Side-chain substitutions in a minibinder against an Acinetobacter DUF3850 protein

The target was a DUF3850 domain-containing protein from Acinetobacter, possibly a single domain of it. Its site comprised a largely nonpolar loop and neighboring helical surfaces bearing both hydrophobic and charged side chains.

Target sequence: MDLIEKYGSYDAAKAKQQELSKMAADPRLLFVGNIIKEIGEIEIGLLDYRRQHNIFEVGDKVVFKNVEKFKDNMLQVAHIELQKVLDIKSGLNGYTSFDELRHAEPEELEAGKRLEVNQ

Starting binder, 64 residues: SEELREFFKRHPLLKIIHDTLTRAHKRLEGEGKNPRGLEEVAVLLRALKKVIEEKMKIEREEAQ

Co-folded model of the target and the binder:
């Protein structure tokens, strides 16, 4: 999905997703399947946008860009301002410049580590 | 949990969606042939779980 084409901007898509989430939680709504589908589709679009633009949010799965300098372990962004990451396998915390990171691709997410085939 | 089981009795369509996404997730993970599809199903399942948790919270509070 083209997030910008459908919602106008990254921030507009986030605002729409928040609106839909509040609607889905309304106890007067019995049938929320289409709302949940749109929430999920927006989340996928937001992730694709961040992946394309090297924007990171807490929870994003990331790997080191430089294969010669860093190991292939997969990290999760734990805190933006502190530049804190969590190794998803060991559970240990670390700190690194986000300039050293890129989003993990779907194949890497499934493998649980950086893959060199697409470099 | 018993709360989740009682919740699904009140919301049978949400149980169907939850079970369907769970089976799709397991199948795609086991096949290992569609990483993007697995990512999309995982995102949808997380969105559903958040909605379920919030609805359960609201219903719990109303039952006080």
């Amino acid at each position: 999905m083209d997030l910008i084409e459908k919602y106008g901007s990254y921030d507009a898509a986030k605002a729409k997703q928040q609106e839909l989430s509040k609607m889905a939680a309304d106890p007067r709504l019995l049938f929320v399947g289409n709302i949940i589908k749109e929430i999920g589709e927006i989340e996928i679009g937001l992730l694709d946008y961040r992946r394309q633009h090297n924007i990171f949010e807490v929870g994003d799965k990331v790997v080191f860009k430089n294969v010669e300098k860093f190991k292939d372990n997969m990290l999760q962004v734990a805190h933006i301002e502190l530049q804190k990451v969590l190794d998803i396998k060991s559970g240990l915390n670390g700190y690194t410049s986000f300039d050293e990171l890129r989003h993990a691709e779907p194949e890497e997410l499934e493998a649980g580590k950086r893959l060199e085939v697409n470099q | 949990s018993e709360e989740l089981r009682e919740f699904f009795k009140r919301h049978p369509l949400l149980k169907i969606i939850h079970d369907t996404l769970t089976r799709a997730h397991k199948r795609l993970e086991g096949e290992g042939k569609n990483p993007r599809g697995l990512e999309e199903v995982a995102v949808l399942l997380r969105a559903l779980k958040k909605v379920i948790e919030e609805k359960m919270k609201i219903e719990r509070e109303e039952a006080q």

All structures and binding changes described here came from computational prediction, and none was measured experimentally. The starting binder met the target mainly through its third helix. Each mutant was made from, and compared with, the best design so far, called the baseline.

The first mutant combined L13E and E29K in helix 2. Leu13 had rested against target Phe31, and Glu29 had grazed target Glu110. The calculation strongly favored the pair, which became the baseline. Glu13 had no stable partner, and Lys29 still only grazed Glu110. Removing a negative charge near Glu110 may have helped, but neither substitution was tested alone.

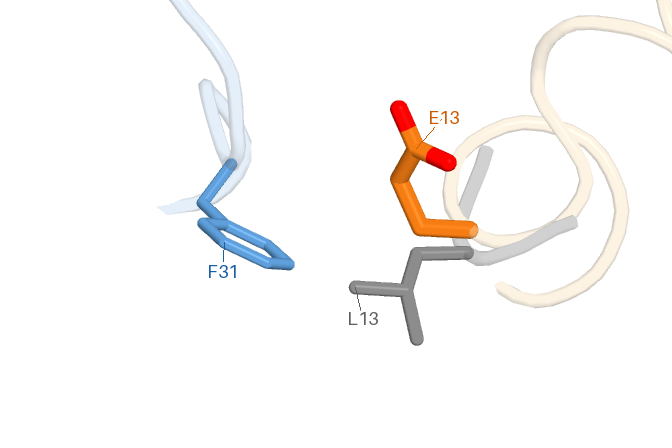
L13E beside target Phe31, with the old side chain in gray, the new one in orange and target residues in blue. In every panel, a dashed line is a polar contact in that particular model; the text follows the consensus of the predictions, so the two can differ.

K55L replaced a helix 3 lysine that hydrogen-bonded to the backbone of target Ala24 and lay against Ala25 and Val32. The substitution was expected to hurt badly and was dropped. The binder could no longer be placed reliably, plausibly because a leucine side chain cannot donate a hydrogen bond.

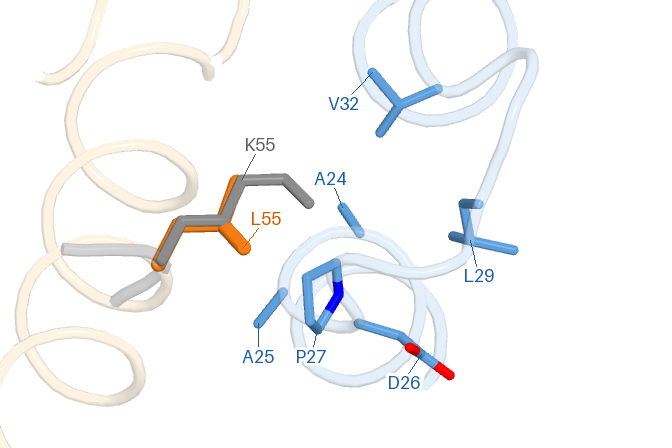
K55L with target Ala24, Ala25, Asp26, Pro27, Leu29 and Val32.

A47I enlarged a residue in the middle of helix 3 that had scarcely reached target Ile36, Ile39 and Gly40. The modelled interaction got stronger, and the substitution was kept. Ile47 packed against Ile39, probably filling hydrophobic space that alanine had left open. Elsewhere, binder Arg46 gained a salt bridge to target Glu43, and binder Glu39 no longer sat near the like charge of target Asp48. Binder Leu44 and Leu48 lost their packing against target Gly40 and Ile36, respectively.

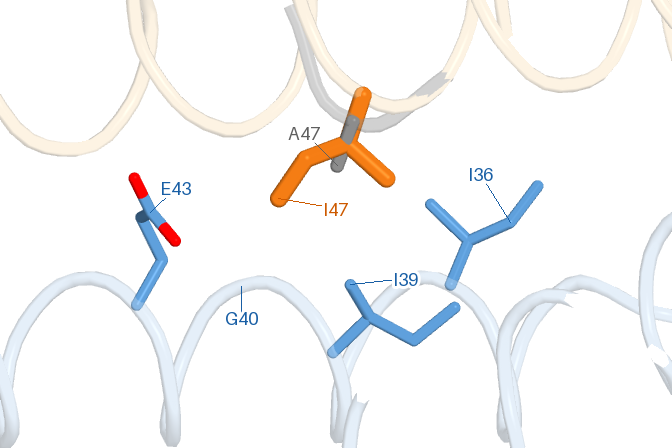
A47I with target Ile36, Ile39, Gly40 and Glu43.

I47E put a carboxylate in place of the isoleucine that met target Ile39. The calculation heavily disfavored it, so Ile47 stayed. Glu47 found no lasting contact, the binder shifted, and its Lys55 came away from target Ala25. A charged group is costly to strip of water, and this nonpolar patch presumably offered nothing in return.

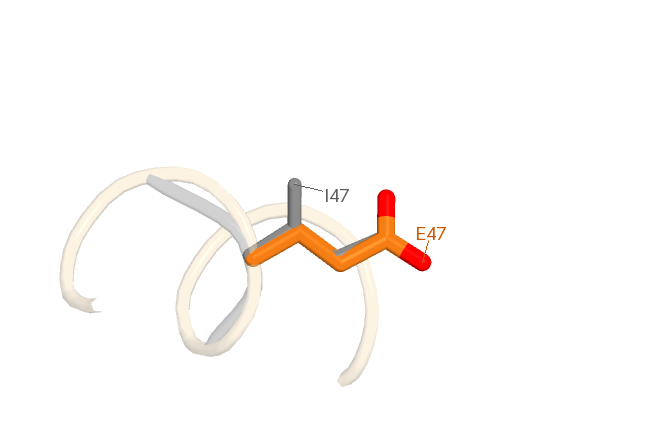
I47E, with the old binder superimposed on the new pose and no target residue near enough to draw.

I47Y and V51W together placed aromatic rings on successive turns of helix 3, where Ile47 had touched target Ile39 and Val51 had touched target Ala24 and Ile36. The modelled interaction got much weaker, and both were discarded. No dependable binding arrangement emerged. Crowding was a likely cause, although either ring, or both, could have been responsible.

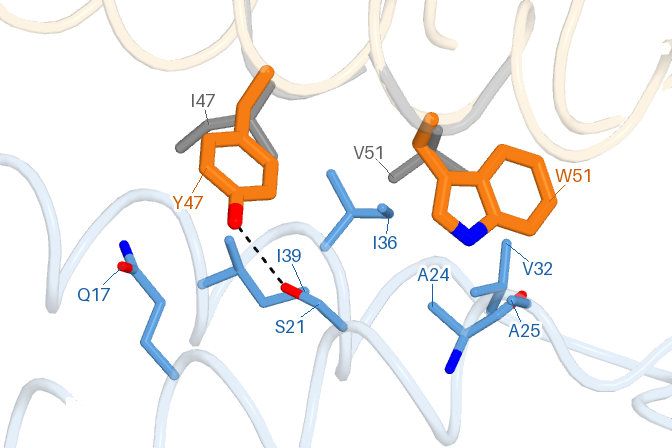
I47Y and V51W among target residues including Ala24, Val32, Ile36 and Ile39.

L14G removed a helix 2 side chain that brushed target Val32 and Ile36. Predicted binding was essentially unchanged, and the baseline stood. Gly14 made marginal contact with target Phe31, against which binder Leu48 now packed. The leucine at position 14 apparently contributed little.

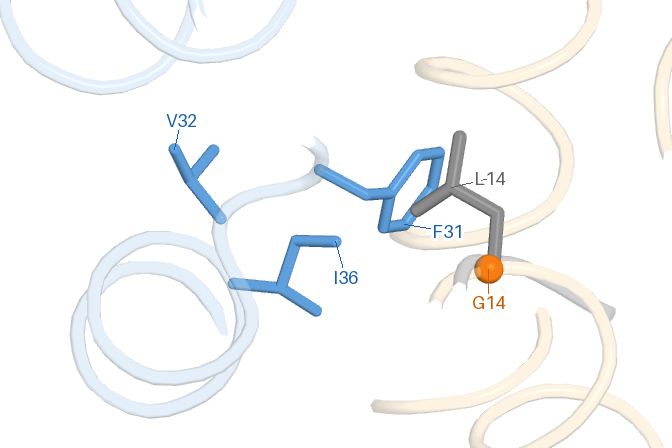
L14G with target Phe31, Val32 and Ile36.

K29S shortened and neutralized the helix 2 residue at the fringe of target Glu110. The calculation was indifferent, and Lys29 was retained. Serine made the same glancing contact, which suggested that the first mutant's advantage did not require a positive charge here.

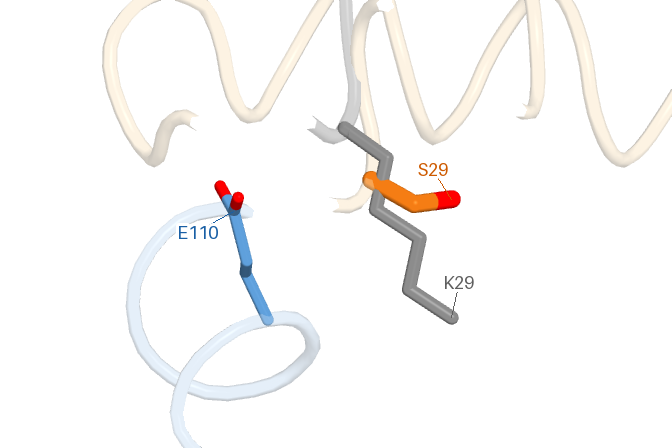
K29S near target Glu110.

E39N altered a helix 3 glutamate that formed a salt bridge with target Arg51 and leaned on Pro106. This mutant was strongly disfavored by the calculation and set aside. Asn39 kept neither contact and only skimmed target Leu109. Being shorter and neutral, it probably lacked both the reach and the charge to pair with the arginine.

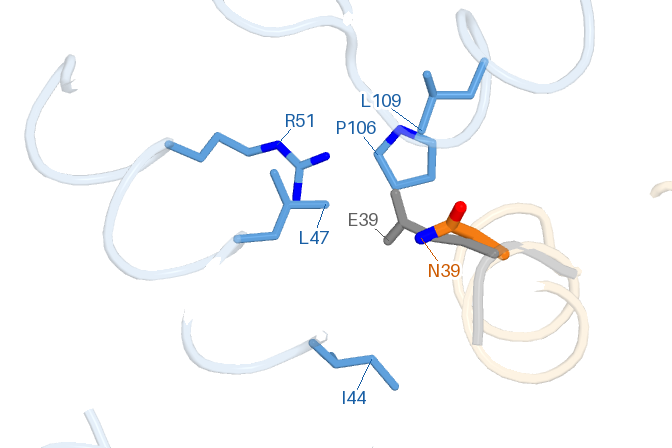
E39N with target Ile44, Leu47, Arg51, Pro106 and Leu109.

L14M offered a more flexible side chain where leucine lightly touched target Val32 and Ile36. It was expected neither to help nor to hurt and was not adopted. Met14 did settle against Val32, but closer contact at this seemingly peripheral position brought no evident benefit.

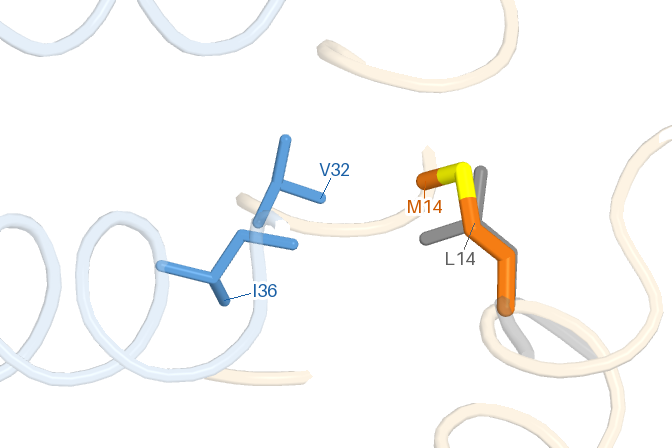
L14M with target Val32 and Ile36.

V43L lengthened a helix 3 residue seated against target Glu43 and Ile44. The modelled interaction weakened sharply, so valine remained. Leu43 held on to Ile44 but lost Glu43, which binder Ile47 now contacted. The helices may have approached too closely here to suit leucine, though the contacts alone did not explain so large a penalty.

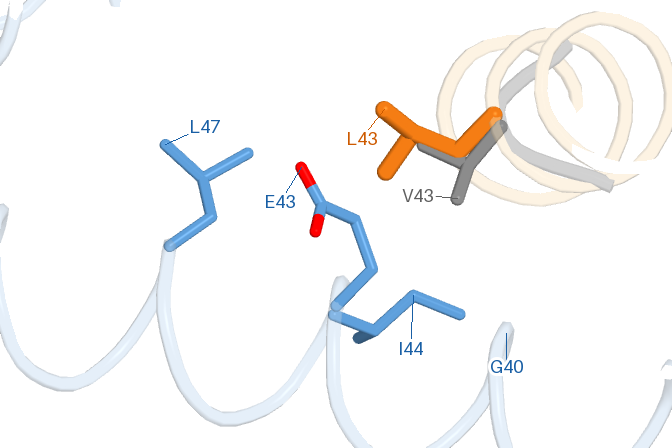
V43L with target Gly40, Glu43, Ile44 and Leu47.

I47G deleted the side chain that rested on target Ile39. It was expected to hurt greatly and was rejected. Gly47 hardly reached target Ile36, Ile39 and Gly40, and the binder moved. Its Lys29 now paired with target Glu110, and its Val43 met target Lys37 and Gly40. However, binder Pro35 left target Pro106 and Glu107, and binder Arg36 lost its salt bridge to target Asp48. Lost hydrophobic packing and glycine's poor helix propensity could both have contributed.

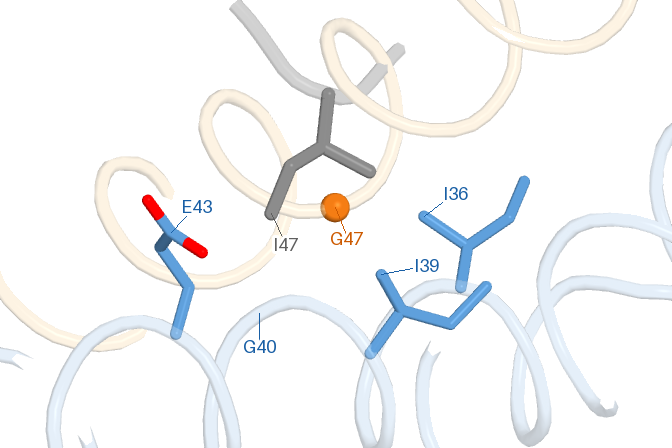
I47G with target Ile36, Ile39, Gly40 and Glu43.

P35W introduced a large ring at the start of helix 3, where proline lay against target Pro106 and Glu107. The calculation rated the two about equally, and Pro35 stayed. Trp35 kept both contacts and added target Glu110, while binder Ile58 lost contact with target Ala25. This end of the interface appeared to have room for bulk without rewarding it.

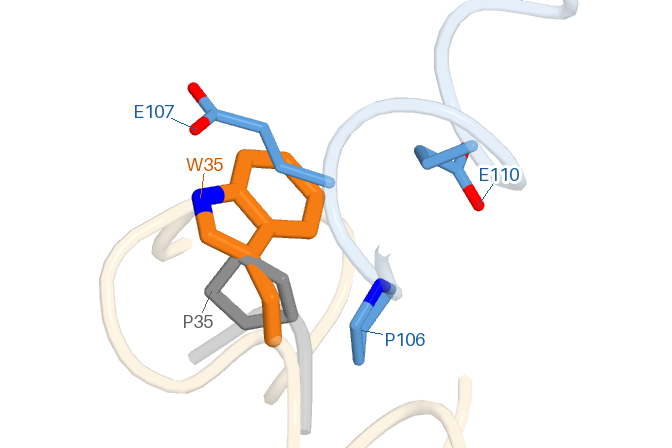
P35W with target Pro106, Glu107 and Glu110.

L38H changed a helix 3 leucine that packed against target Glu110. The modelled interaction held steady, leaving the baseline in place. His38 preserved the packing and added a hydrogen bond to Glu110. Such a bond may gain little when it merely replaces bonds to water.

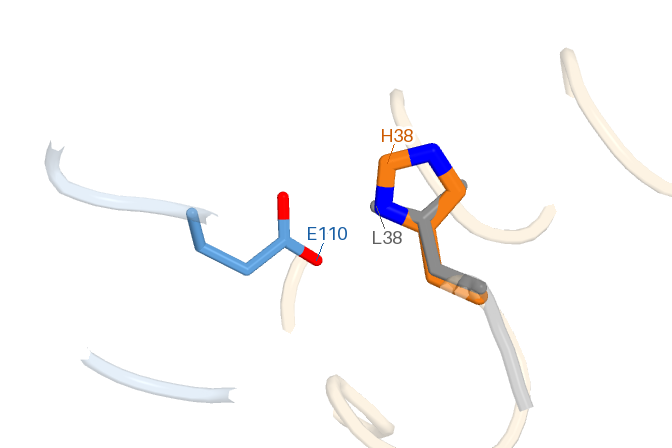
L38H beside target Glu110.

L28Y replaced a helix 2 leucine in faint contact with target Glu110. Predicted binding stayed about the same, and leucine was kept. Tyrosine made equally faint contact, so the position probably lay too far out to matter.

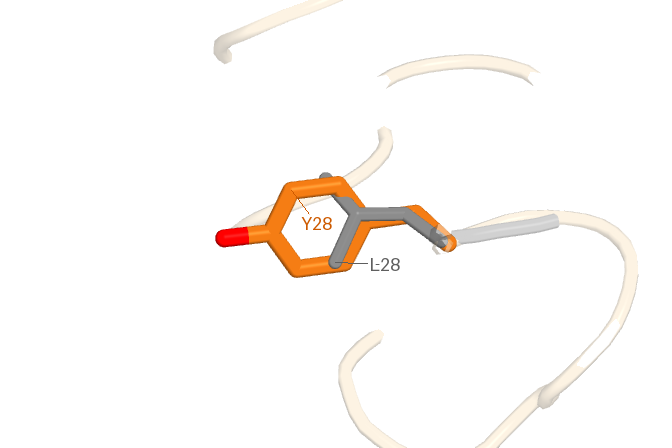
L28Y, with no target residue close enough to be shown.

L48T placed a smaller, more polar residue in helix 3, where leucine only brushed target Ile36. The calculation favored it, and it entered the baseline. Thr48 itself still just brushed Ile36, but binder His11 now packed against target Pro27, and binder Glu13 hydrogen-bonded to the backbone of target Val32 and Gly33. The benefit may thus have been indirect, with the smaller side chain letting neighboring parts of the binder approach the target loop.

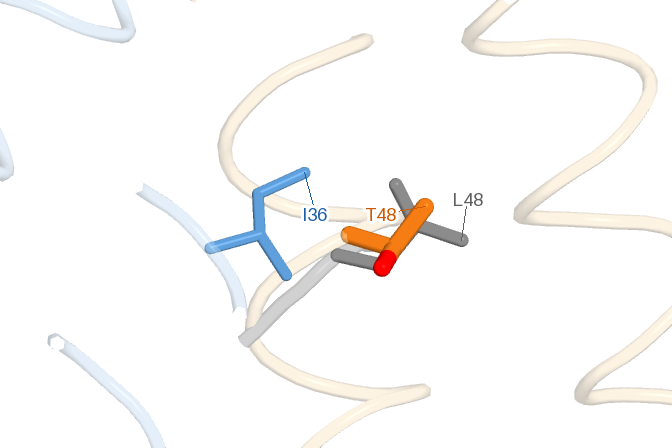
L48T near target Ile36.

I47T and K55Q were made together. In the new baseline, Ile47 touched target Ile36 and Ile39, while Lys55 lay along target Ala25, Asp26 and Pro27 and hydrogen-bonded to the backbone of Ala24, Asp26 and Leu29. The calculation showed no clear preference, and the pair was not carried forward. Thr47 retained Ile39, and Gln55 kept the lysine's contacts except the bond to Leu29.

Elsewhere, binder Glu13 bonded to the backbone of target Phe31, binder Val43 met target Gly40, and binder Glu62 formed a salt bridge with target Arg28. Binder Arg36 and Arg46 lost their respective contacts with target Pro106 and Glu43. Threonine branches like isoleucine, and glutamine donates hydrogen bonds like lysine, which could explain the tolerance, although opposing effects might also have cancelled.

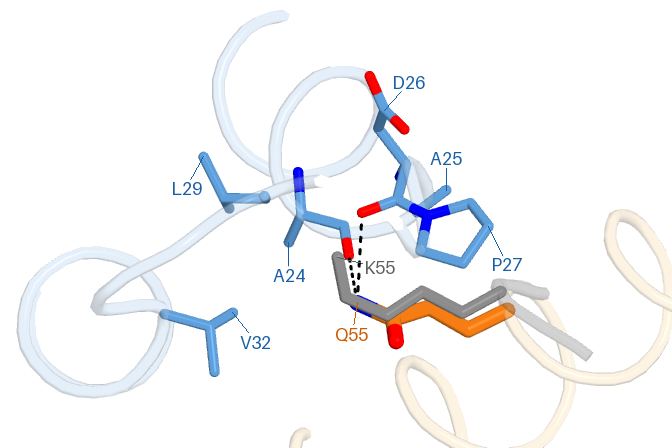
K55Q with target Ala24, Ala25, Asp26, Pro27, Leu29 and Val32.

The best design overall carried L13E, E29K, A47I and L48T. The calculation strongly favored it over the start, and its interface was predicted with confidence.

Final binder: SEELREFFKRHPELKIIHDTLTRAHKRLKGEGKNPRGLEEVAVLLRITKKVIEEKMKIEREEAQ

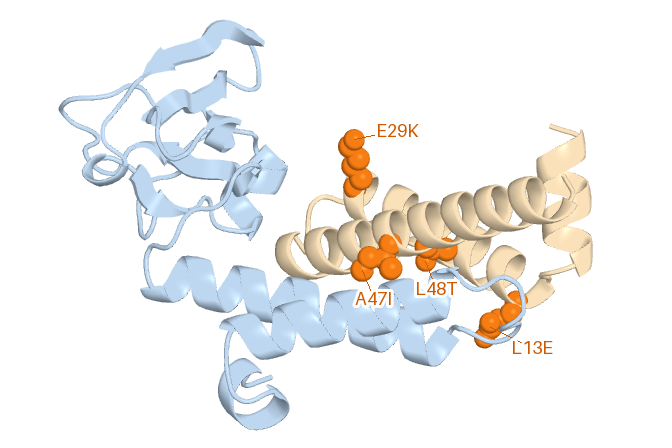
The whole final complex, with the target in pale blue, the binder in pale orange and side chains that differ from the start as orange spheres.

Against this target, the predictions favored a binder helix with a closely fitted nonpolar center and polar anchors on either side. The center called for compact, branched side chains: Val43 against target Glu43 and Ile44, Ile47 against target Ile36 and Ile39, and probably Val51, never varied alone, against target Ala24 and Ile36. One anchor was an acidic residue at binder position 39, paired with target Arg51. The other was a long hydrogen-bond donor at position 55, reaching the target backbone around Ala24 and Asp26. The predictions also favored threonine over leucine at position 48, and Glu13 with Lys29 as a pair, whereas binder positions 14, 28, 35 and 38 tolerated the substitutions tried.

By the same predictions, the changes to avoid were a negative charge or glycine at position 47, aromatic rings at 47 and 51 together, leucine at 43, loss of the carboxylate at 39, and a purely hydrophobic side chain at 55.